Researcher: The target is an XRE family transcriptional regulator from Microbacteriaceae.

Target sequence: MRVNKQGAQVATLAVNENNLERIRAGRTIKDFAAELSVDASTVSRLVSGKAEPGPRIIAALLDTYPYPFDYFFRVTDAA

Starting binder: MSEEEAEKMLKEMEKLLKEFERNGGLNFDPEFLEKFKKYVESAPPAVLYQLGIQGNHEFFKRLLKIVLS

Predicted starting complex, target first:
Amino acid sequence: MRVNKQGAQVATLAVNENNLERIRAGRTIKDFAAELSVDASTVSRLVSGKAEPGPRIIAALLDTYPYPFDYFFRVTDAA
Amino acid sequence: MSEEEAEKMLKEMEKLLKEFERNGGLNFDPEFLEKFKKYVESAPPAVLYQLGIQGNHEFFKRLLKIVLS
Repeated sequence: MRVNKQGAQVATLAVNENNLERIRAGRTIKDFAAELSVDASTVSRLVSGKAEPGPRIIAALLDTYPYPFDYFFRVTDAA
Repeated sequence: MSEEEAEKMLKEMEKLLKEFERNGGLNFDPEFLEKFKKYVESAPPAVLYQLGIQGNHEFFKRLLKIVLS
């Protein structure tokens, strides 16, 4: 039901690196971003771990590929 | 955002998603869409993640696409 049962802890969202790499299949960040119809800089920051995925990239992945939400992402217990 | 605020937001967004679902994804009321859009723009990614798990995947994708397009 709830993802986080730890009371005051703040859950954060992280990519599933292995599954995102499978989806990218060795393409450049530019080509991957073009397929998603999002900015390459956004995709680059996400792939390098410098940004938490936002709603636009979440929607793009869900729309572009036929995988469930938890295939793309993991929720962690701490920030 | 506190856990309580995030949980409340999740429940409100789930309610809106279920209303969209109940109408077969055919209700394009601008006030409804704007309300959901504002939640999507302010929600932490973890809230969107949980909504995607709990909710109907196809209707969630449709509604996101409409409000973010």

Modeller: All structures and binding outcomes here are computed predictions, unconfirmed by measurement.

Researcher: Is Glu7Asp/Tyr49Arg/Lys65Gln/Leu68Ile a favourable set of changes to the binder?

Modeller: No, it is predicted to be unfavourable, so the starting design stays. The changes span helices 1, 3 and 4, and one replaces an aromatic ring with a positive charge. Neither design can be placed reliably on the target, so contacts cannot explain the decline.

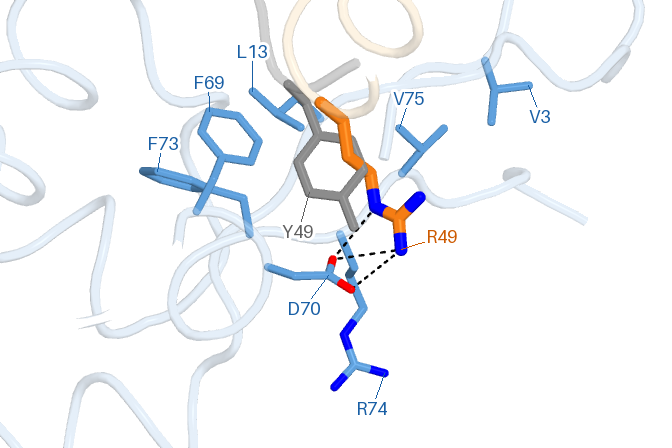
Tyr49Arg, with the old side chain gray, the new one orange and target residues blue, including Leu13, Phe69, Asp70 and Val75. These views use one predicted model apiece and draw its polar contacts as dashes; some don't hold up in repeat predictions, and the text doesn't count them.

Researcher: Should I expect Lys11Arg to boost binding?

Modeller: Yes, a large boost is predicted, making this the best design so far. The binder now takes a defined position on the target, yet its Arg11, in helix 1, makes no consistent contact there. Arginine keeps the charge and offers more hydrogen bonds, which might steady the binder's fold, but that is only an inference.

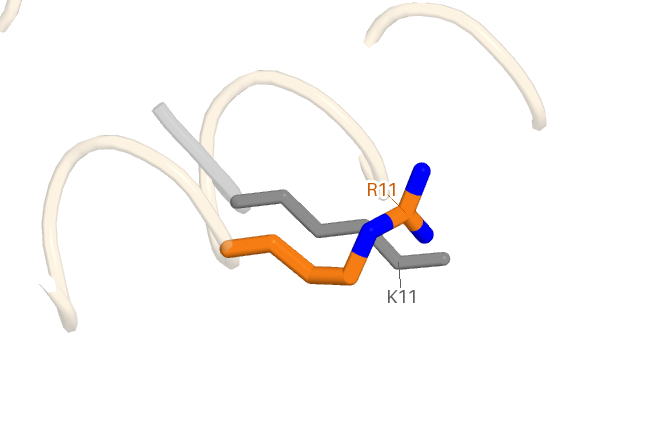
Lys11Arg, with no target residue near enough to show.

Researcher: Is the Glu3Ser/Pro45Ala/Gly55Val/His57Phe variant predicted to bind more strongly?

Modeller: No, far more weakly, and it is dropped. Beforehand, binder Pro45 in helix 3 rests against target Leu13 and Glu52, and binder His57 in helix 4 meets target Pro68. Afterwards there is no dependable placement. Replacing a rigid proline or a flexible loop glycine could disturb the backbone, but no single change can be blamed.

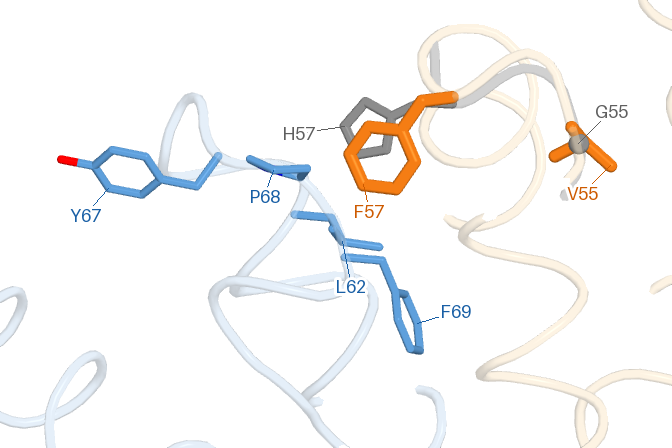
His57Phe and Gly55Val, with target Leu62, Tyr67, Pro68 and Phe69.

Researcher: Could you say whether Glu3Asp is favourable?

Modeller: It is predicted to be strongly unfavourable, so glutamate stays. Binder Glu3, in helix 1, only grazes target Arg2, Val3, Lys5 and Gly7. Aspartate carries the same charge on a shorter side chain, yet the binding arrangement becomes uncertain. Such light contacts do not explain so large a loss.

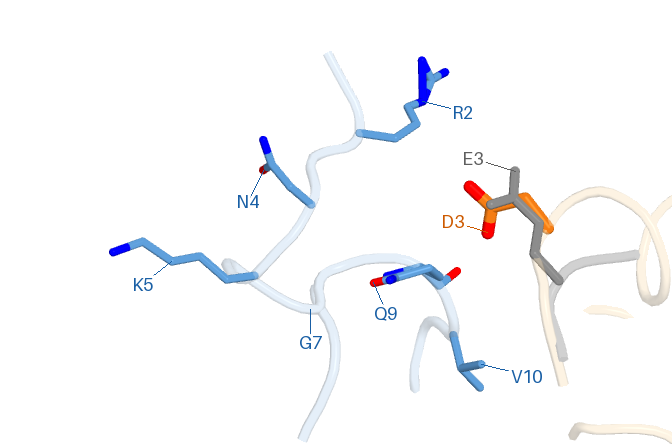
Glu3Asp, with target Arg2, Lys5, Gly7 and their neighbours.

Researcher: Would you expect a boost from Val40Leu?

Modeller: No, expect a steep decline, so valine is kept. Binder Val40, in helix 2, sits against target Pro55, whereas the leucine variant finds no clear position. Both residues are hydrophobic, which suggests that this spot needs valine's compact shape.

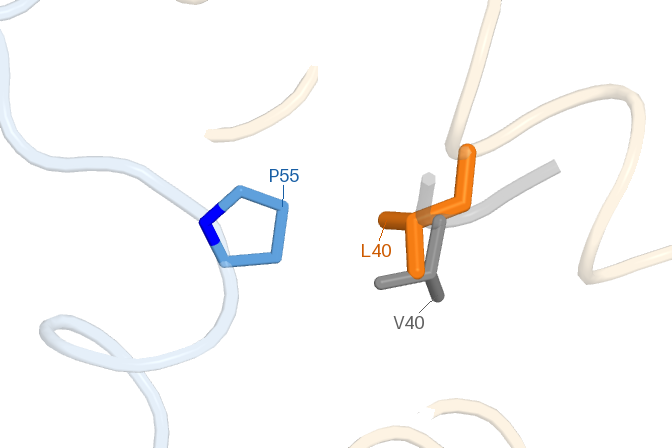
Val40Leu, with target Pro55.

Researcher: Is the Ala46Val variant predicted to bind more strongly?

Modeller: Yes, it appears stronger and becomes the best design so far. In binder helix 3, Ala46 reaches only target Ala11, while valine also reaches Val10 and Val75, plausibly filling out a hydrophobic patch. Elsewhere, binder Leu48 gains contact with target Ile58, although binder Glu41 loses its salt bridge to target Arg56.

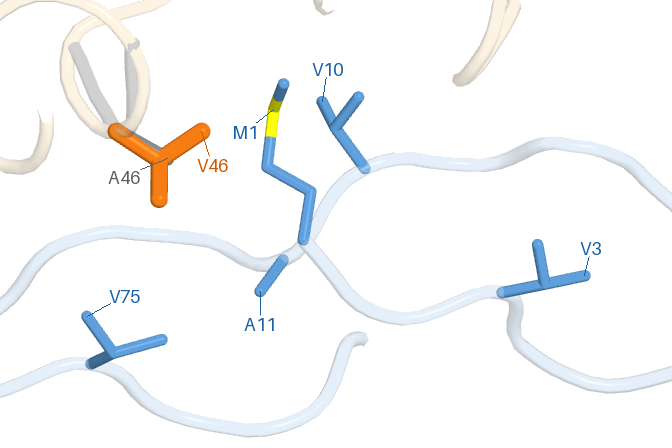
Ala46Val, with target residues including Val10, Ala11 and Val75.

Researcher: Is Glu3Leu favourable for binding?

Modeller: It is predicted to be neutral and is not adopted. Binder Glu3 now just brushes target Val10. Leucine lies against target Val3 and Ala8, and binder Leu10 picks up target Met1. Extra hydrophobic contact with this loop region seems to add little.

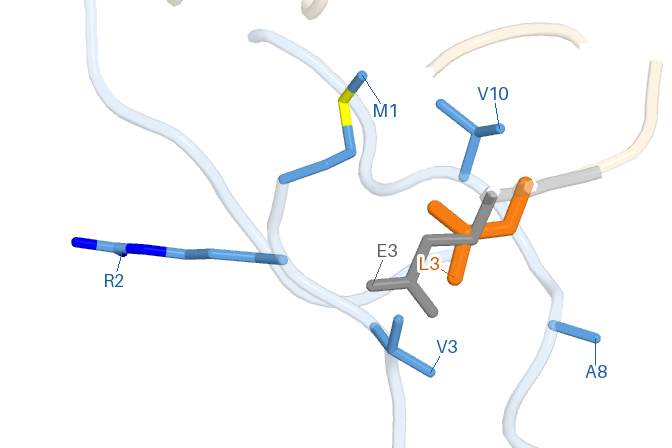
Glu3Leu, with target residues including Met1, Val3, Ala8 and Val10.

Researcher: Should I expect His57Phe alone to boost binding?

Modeller: No, expect a decline, so histidine remains. Phenylalanine keeps the contact with target Pro68 and adds Leu62 and Phe69. However, binder Leu48 loses target Ile58, and binder Ile53 loses target Asp70. The larger ring may gain its contacts at the expense of the neighbouring fit.

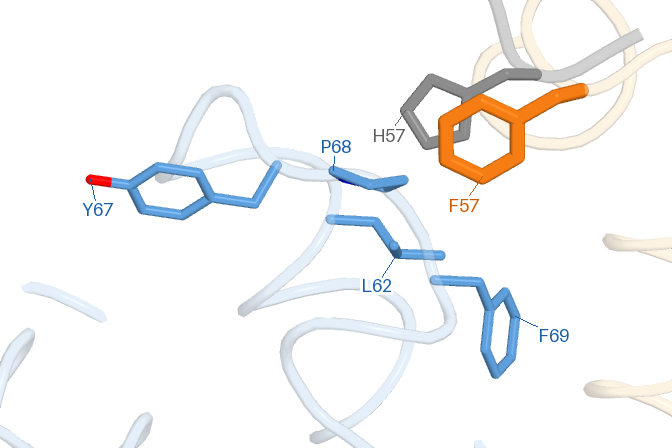
His57Phe, with target Leu62, Tyr67, Pro68 and Phe69.

Researcher: Does the Glu41Ala variant bind more strongly in the predictions?

Modeller: No, it appears much weaker and is set aside. Binder Glu41, in helix 2, only skims target Arg56, and alanine makes no lasting contact. Even without a salt bridge, a negative charge near that arginine may supply useful attraction.

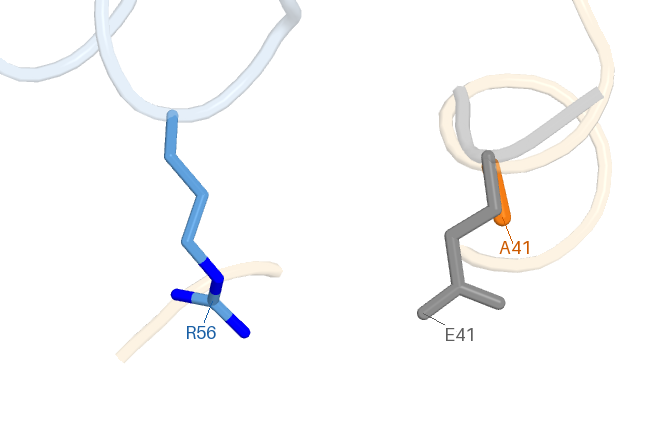
Glu41Ala, with target Arg56.

Researcher: Would Glu7Tyr be a favourable change?

Modeller: The prediction is neither favourable nor harmful, so glutamate stays. Neither side chain at this helix 1 position consistently touches the target, leaving the ring without an evident partner. Binder Ile53 loses contact with target Asp70 at no apparent cost.

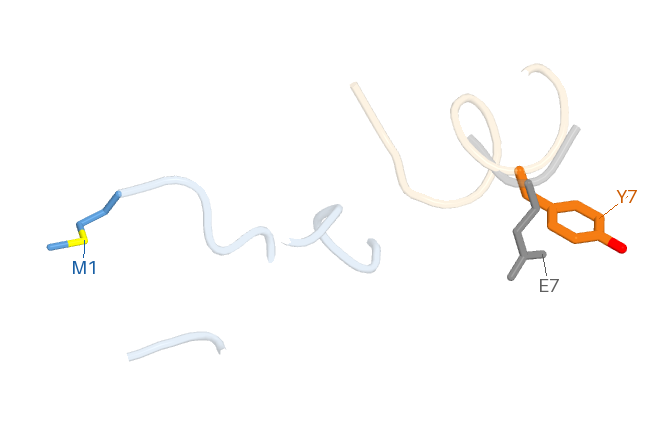
Glu7Tyr, with target Met1.

Researcher: Is a boost likely from Glu3Lys?

Modeller: No, expect about the same binding, and the best design so far stands. In place of glutamate's faint touch on target Val10, lysine lies against target Ala8 and forms a backbone-to-backbone hydrogen bond with it. That bond does not use the side chain's charge, which seems to matter little here.

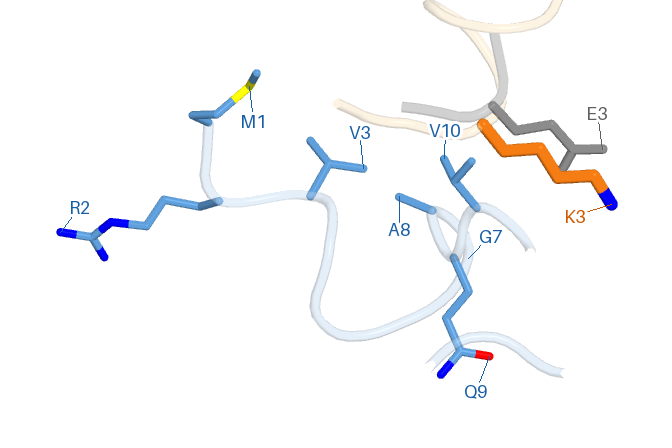
Glu3Lys, with target residues including Ala8 and Val10.

Researcher: Is the Phe60Pro variant predicted to bind more tightly?

Modeller: No, far more weakly, so it is discarded. Binder Phe60, in helix 4, meets the ring of target Phe69, while the proline variant cannot be placed with confidence. Proline removes the aromatic surface and cannot donate a backbone hydrogen bond, so it probably disrupts both contact and helix.

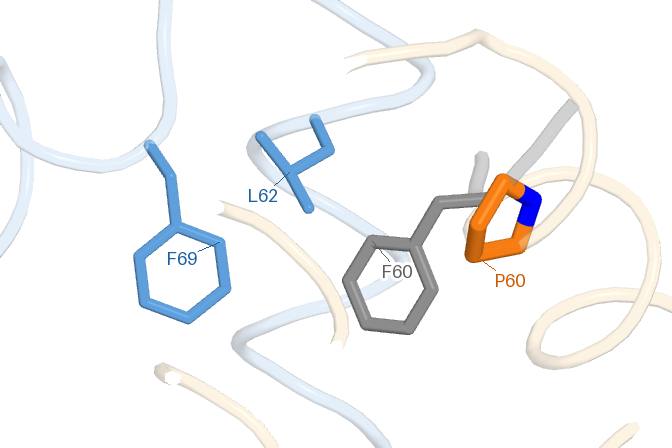
Phe60Pro, with target Leu62 and Phe69.

Researcher: Could you say whether Leu48Val is favourable?

Modeller: It is predicted to be unfavourable, and leucine stays. From helix 3, binder Leu48 spans target Pro55 and Ile58, but valine retains only Ile58. Binder Pro45 gains target Pro53 and binder Ile53 gains target Phe69, apparently without making up for the shorter reach.

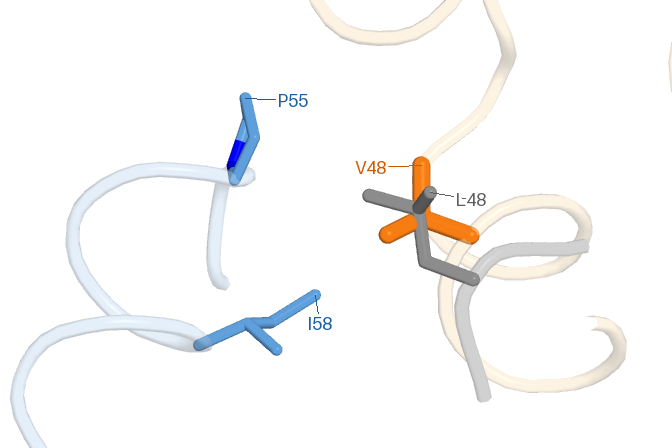
Leu48Val, with target Pro55 and Ile58.

Researcher: Should I expect Met1Thr/Glu3Leu/Glu7Arg/Gly52Ser to boost binding?

Modeller: Yes, a boost is predicted, and all four changes carry forward. Binder Thr1 gives up methionine's light touches on target Ala8 through Val10. Binder Leu3 settles against target Met1 and Val3, and binder Arg7 grazes that same methionine. In helix 3, binder Ser52 presses on target Phe69, which glycine hardly reaches.

Elsewhere, binder Glu41 regains its salt bridge to target Arg56, though binder Lys37 brings a positive charge close by. Binder Leu48 trades target Ile58 for Phe69, while binder Val46 and Tyr49 lose target Val75 and Leu13, respectively. Glu3Leu alone is neutral and the other changes are not isolated, so the credit goes to the group.

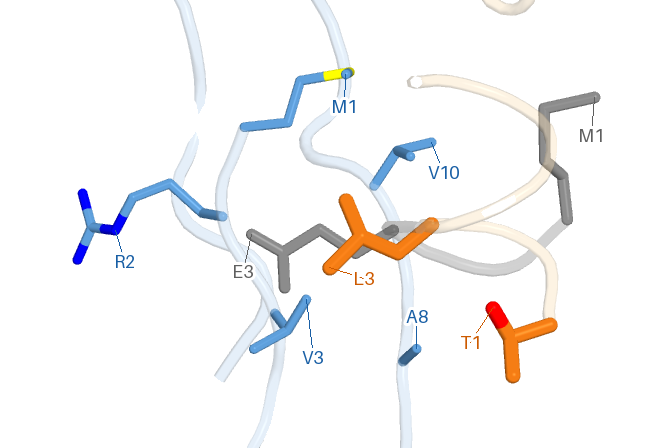
Glu3Leu and Met1Thr, with target Met1, Arg2, Val3, Ala8 and Val10.

Researcher: Is the Leu3Gln variant predicted to bind more strongly?

Modeller: No, it appears comparable, so leucine is retained. Glutamine exchanges target Met1 and Val3 for Ala8, Gln9 and Val10, and hydrogen bonds to the backbone of Gln9. Binder Val46 also recovers target Val75. This target loop seems to accommodate polar and hydrophobic partners in different ways.

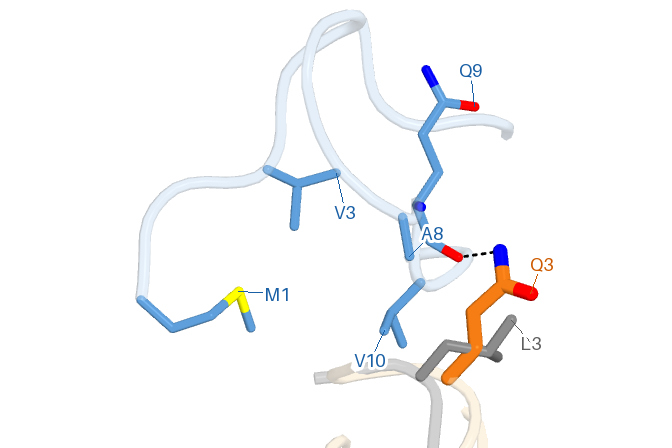
Leu3Gln, with target Met1, Val3, Ala8, Gln9 and Val10.

Researcher: Is Tyr49Met a favourable change?

Modeller: Yes, it is predicted to be favourable and gives the best design so far. In binder helix 3, tyrosine contacts target Phe69, Asp70 and Val75. Methionine keeps these and adds target Leu13. Its flexible, nonpolar side chain may follow this largely hydrophobic surface better than a rigid ring does.

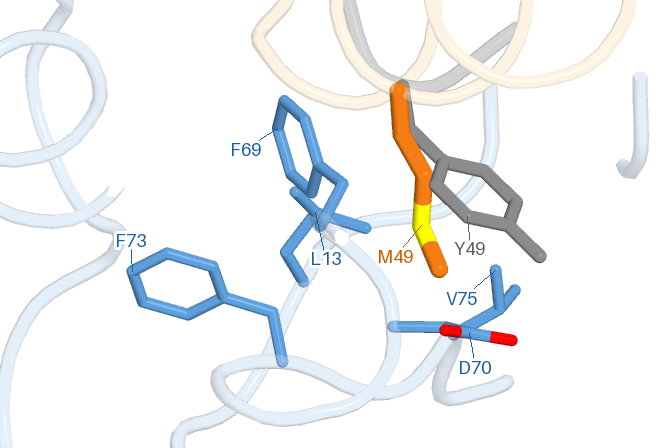
Tyr49Met, with target Leu13, Phe69, Asp70, Phe73 and Val75.

Researcher: Would you expect Arg7Val/Lys37Arg/Pro44Leu/Ser52Asp to boost binding?

Modeller: No, expect a sharp decline, so none is kept. Beforehand, binder Arg7, Pro44 and Ser52 touch target Met1, Val10 and Phe69, respectively, and binder Lys37 lies near target Arg56. The variant has no reliable placement. A charge beside the phenylalanine or the loss of a loop proline could be costly, but their effects cannot be separated.

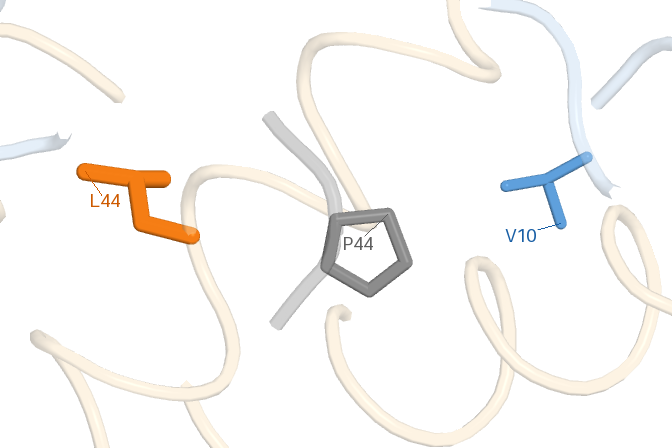
Pro44Leu, with the variant laid onto the earlier design's pose and target Val10 shown.

Researcher: Is the Lys37Glu/Met49Leu/Lys61Glu/Leu64Phe variant predicted to bind more strongly?

Modeller: No, it appears far weaker and is rejected. It alters binder Met49 along with helix 4 residues Lys61 and Leu64, which rest on target Leu62 and Ala59, respectively. Glutamate at binder position 37 might in principle relieve repulsion from target Arg56, but no trustworthy arrangement emerges. Poor fit of the new hydrophobic side chains is one possibility, and the charge reversals are another.

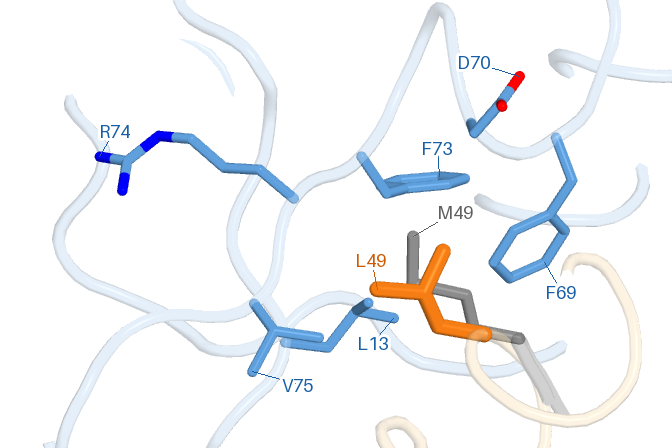
Met49Leu, with target residues including Leu13, Phe69, Asp70 and Val75.

Researcher: Which design is best overall?

Modeller: The one carrying Met1Thr/Glu3Leu/Glu7Arg/Lys11Arg/Ala46Val/Tyr49Met/Gly52Ser. It is predicted to bind far better than the start, with a confidently modelled interface.

Final binder: TSLEEARKMLREMEKLLKEFERNGGLNFDPEFLEKFKKYVESAPPVVLMQLSIQGNHEFFKRLLKIVLS

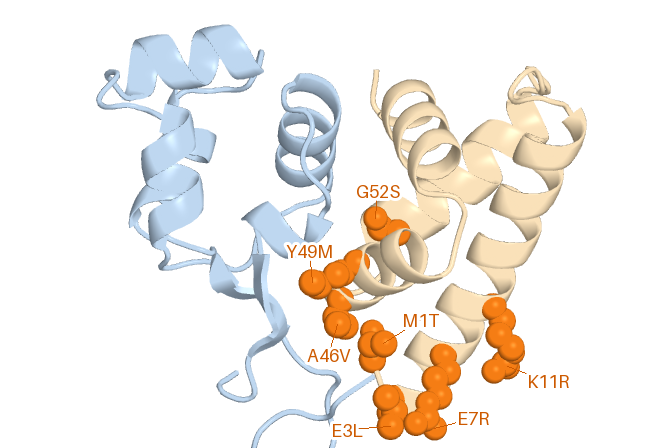
The final complex, with the target pale blue, the binder pale orange and side chains that differ from the start as orange spheres.

Researcher: What does this target want from a binder?

Modeller: The predictions favour a closely fitted hydrophobic face centred on binder helix 3. That means valine at 46 against target Ala11 and Leu13, leucine's reach at 48 towards target Pro55 and Phe69, and flexible methionine at 49 across target Leu13, Phe69 and Val75. Helix 2 does best with compact Val40 on target Pro55 and acidic Glu41 near target Arg56. Binder Arg11 is strongly favoured, for reasons the contacts do not reveal.

The modelled interface also includes binder Pro45 and Leu64 as nonpolar contacts, binder Leu68 on target Pro55 and Arg56, and a salt bridge from binder Lys65 to target Asp63, though none is changed alone.

In the binder, the predictions argue against leucine at 40, alanine at 41, valine at 48, phenylalanine at 57 and proline at 60. Position 3 accepts varied side chains, although aspartate fares badly in the one design that carries it. Added contacts there or at 57 bring no predicted gain by themselves, so judge each change by the fit of the whole interface.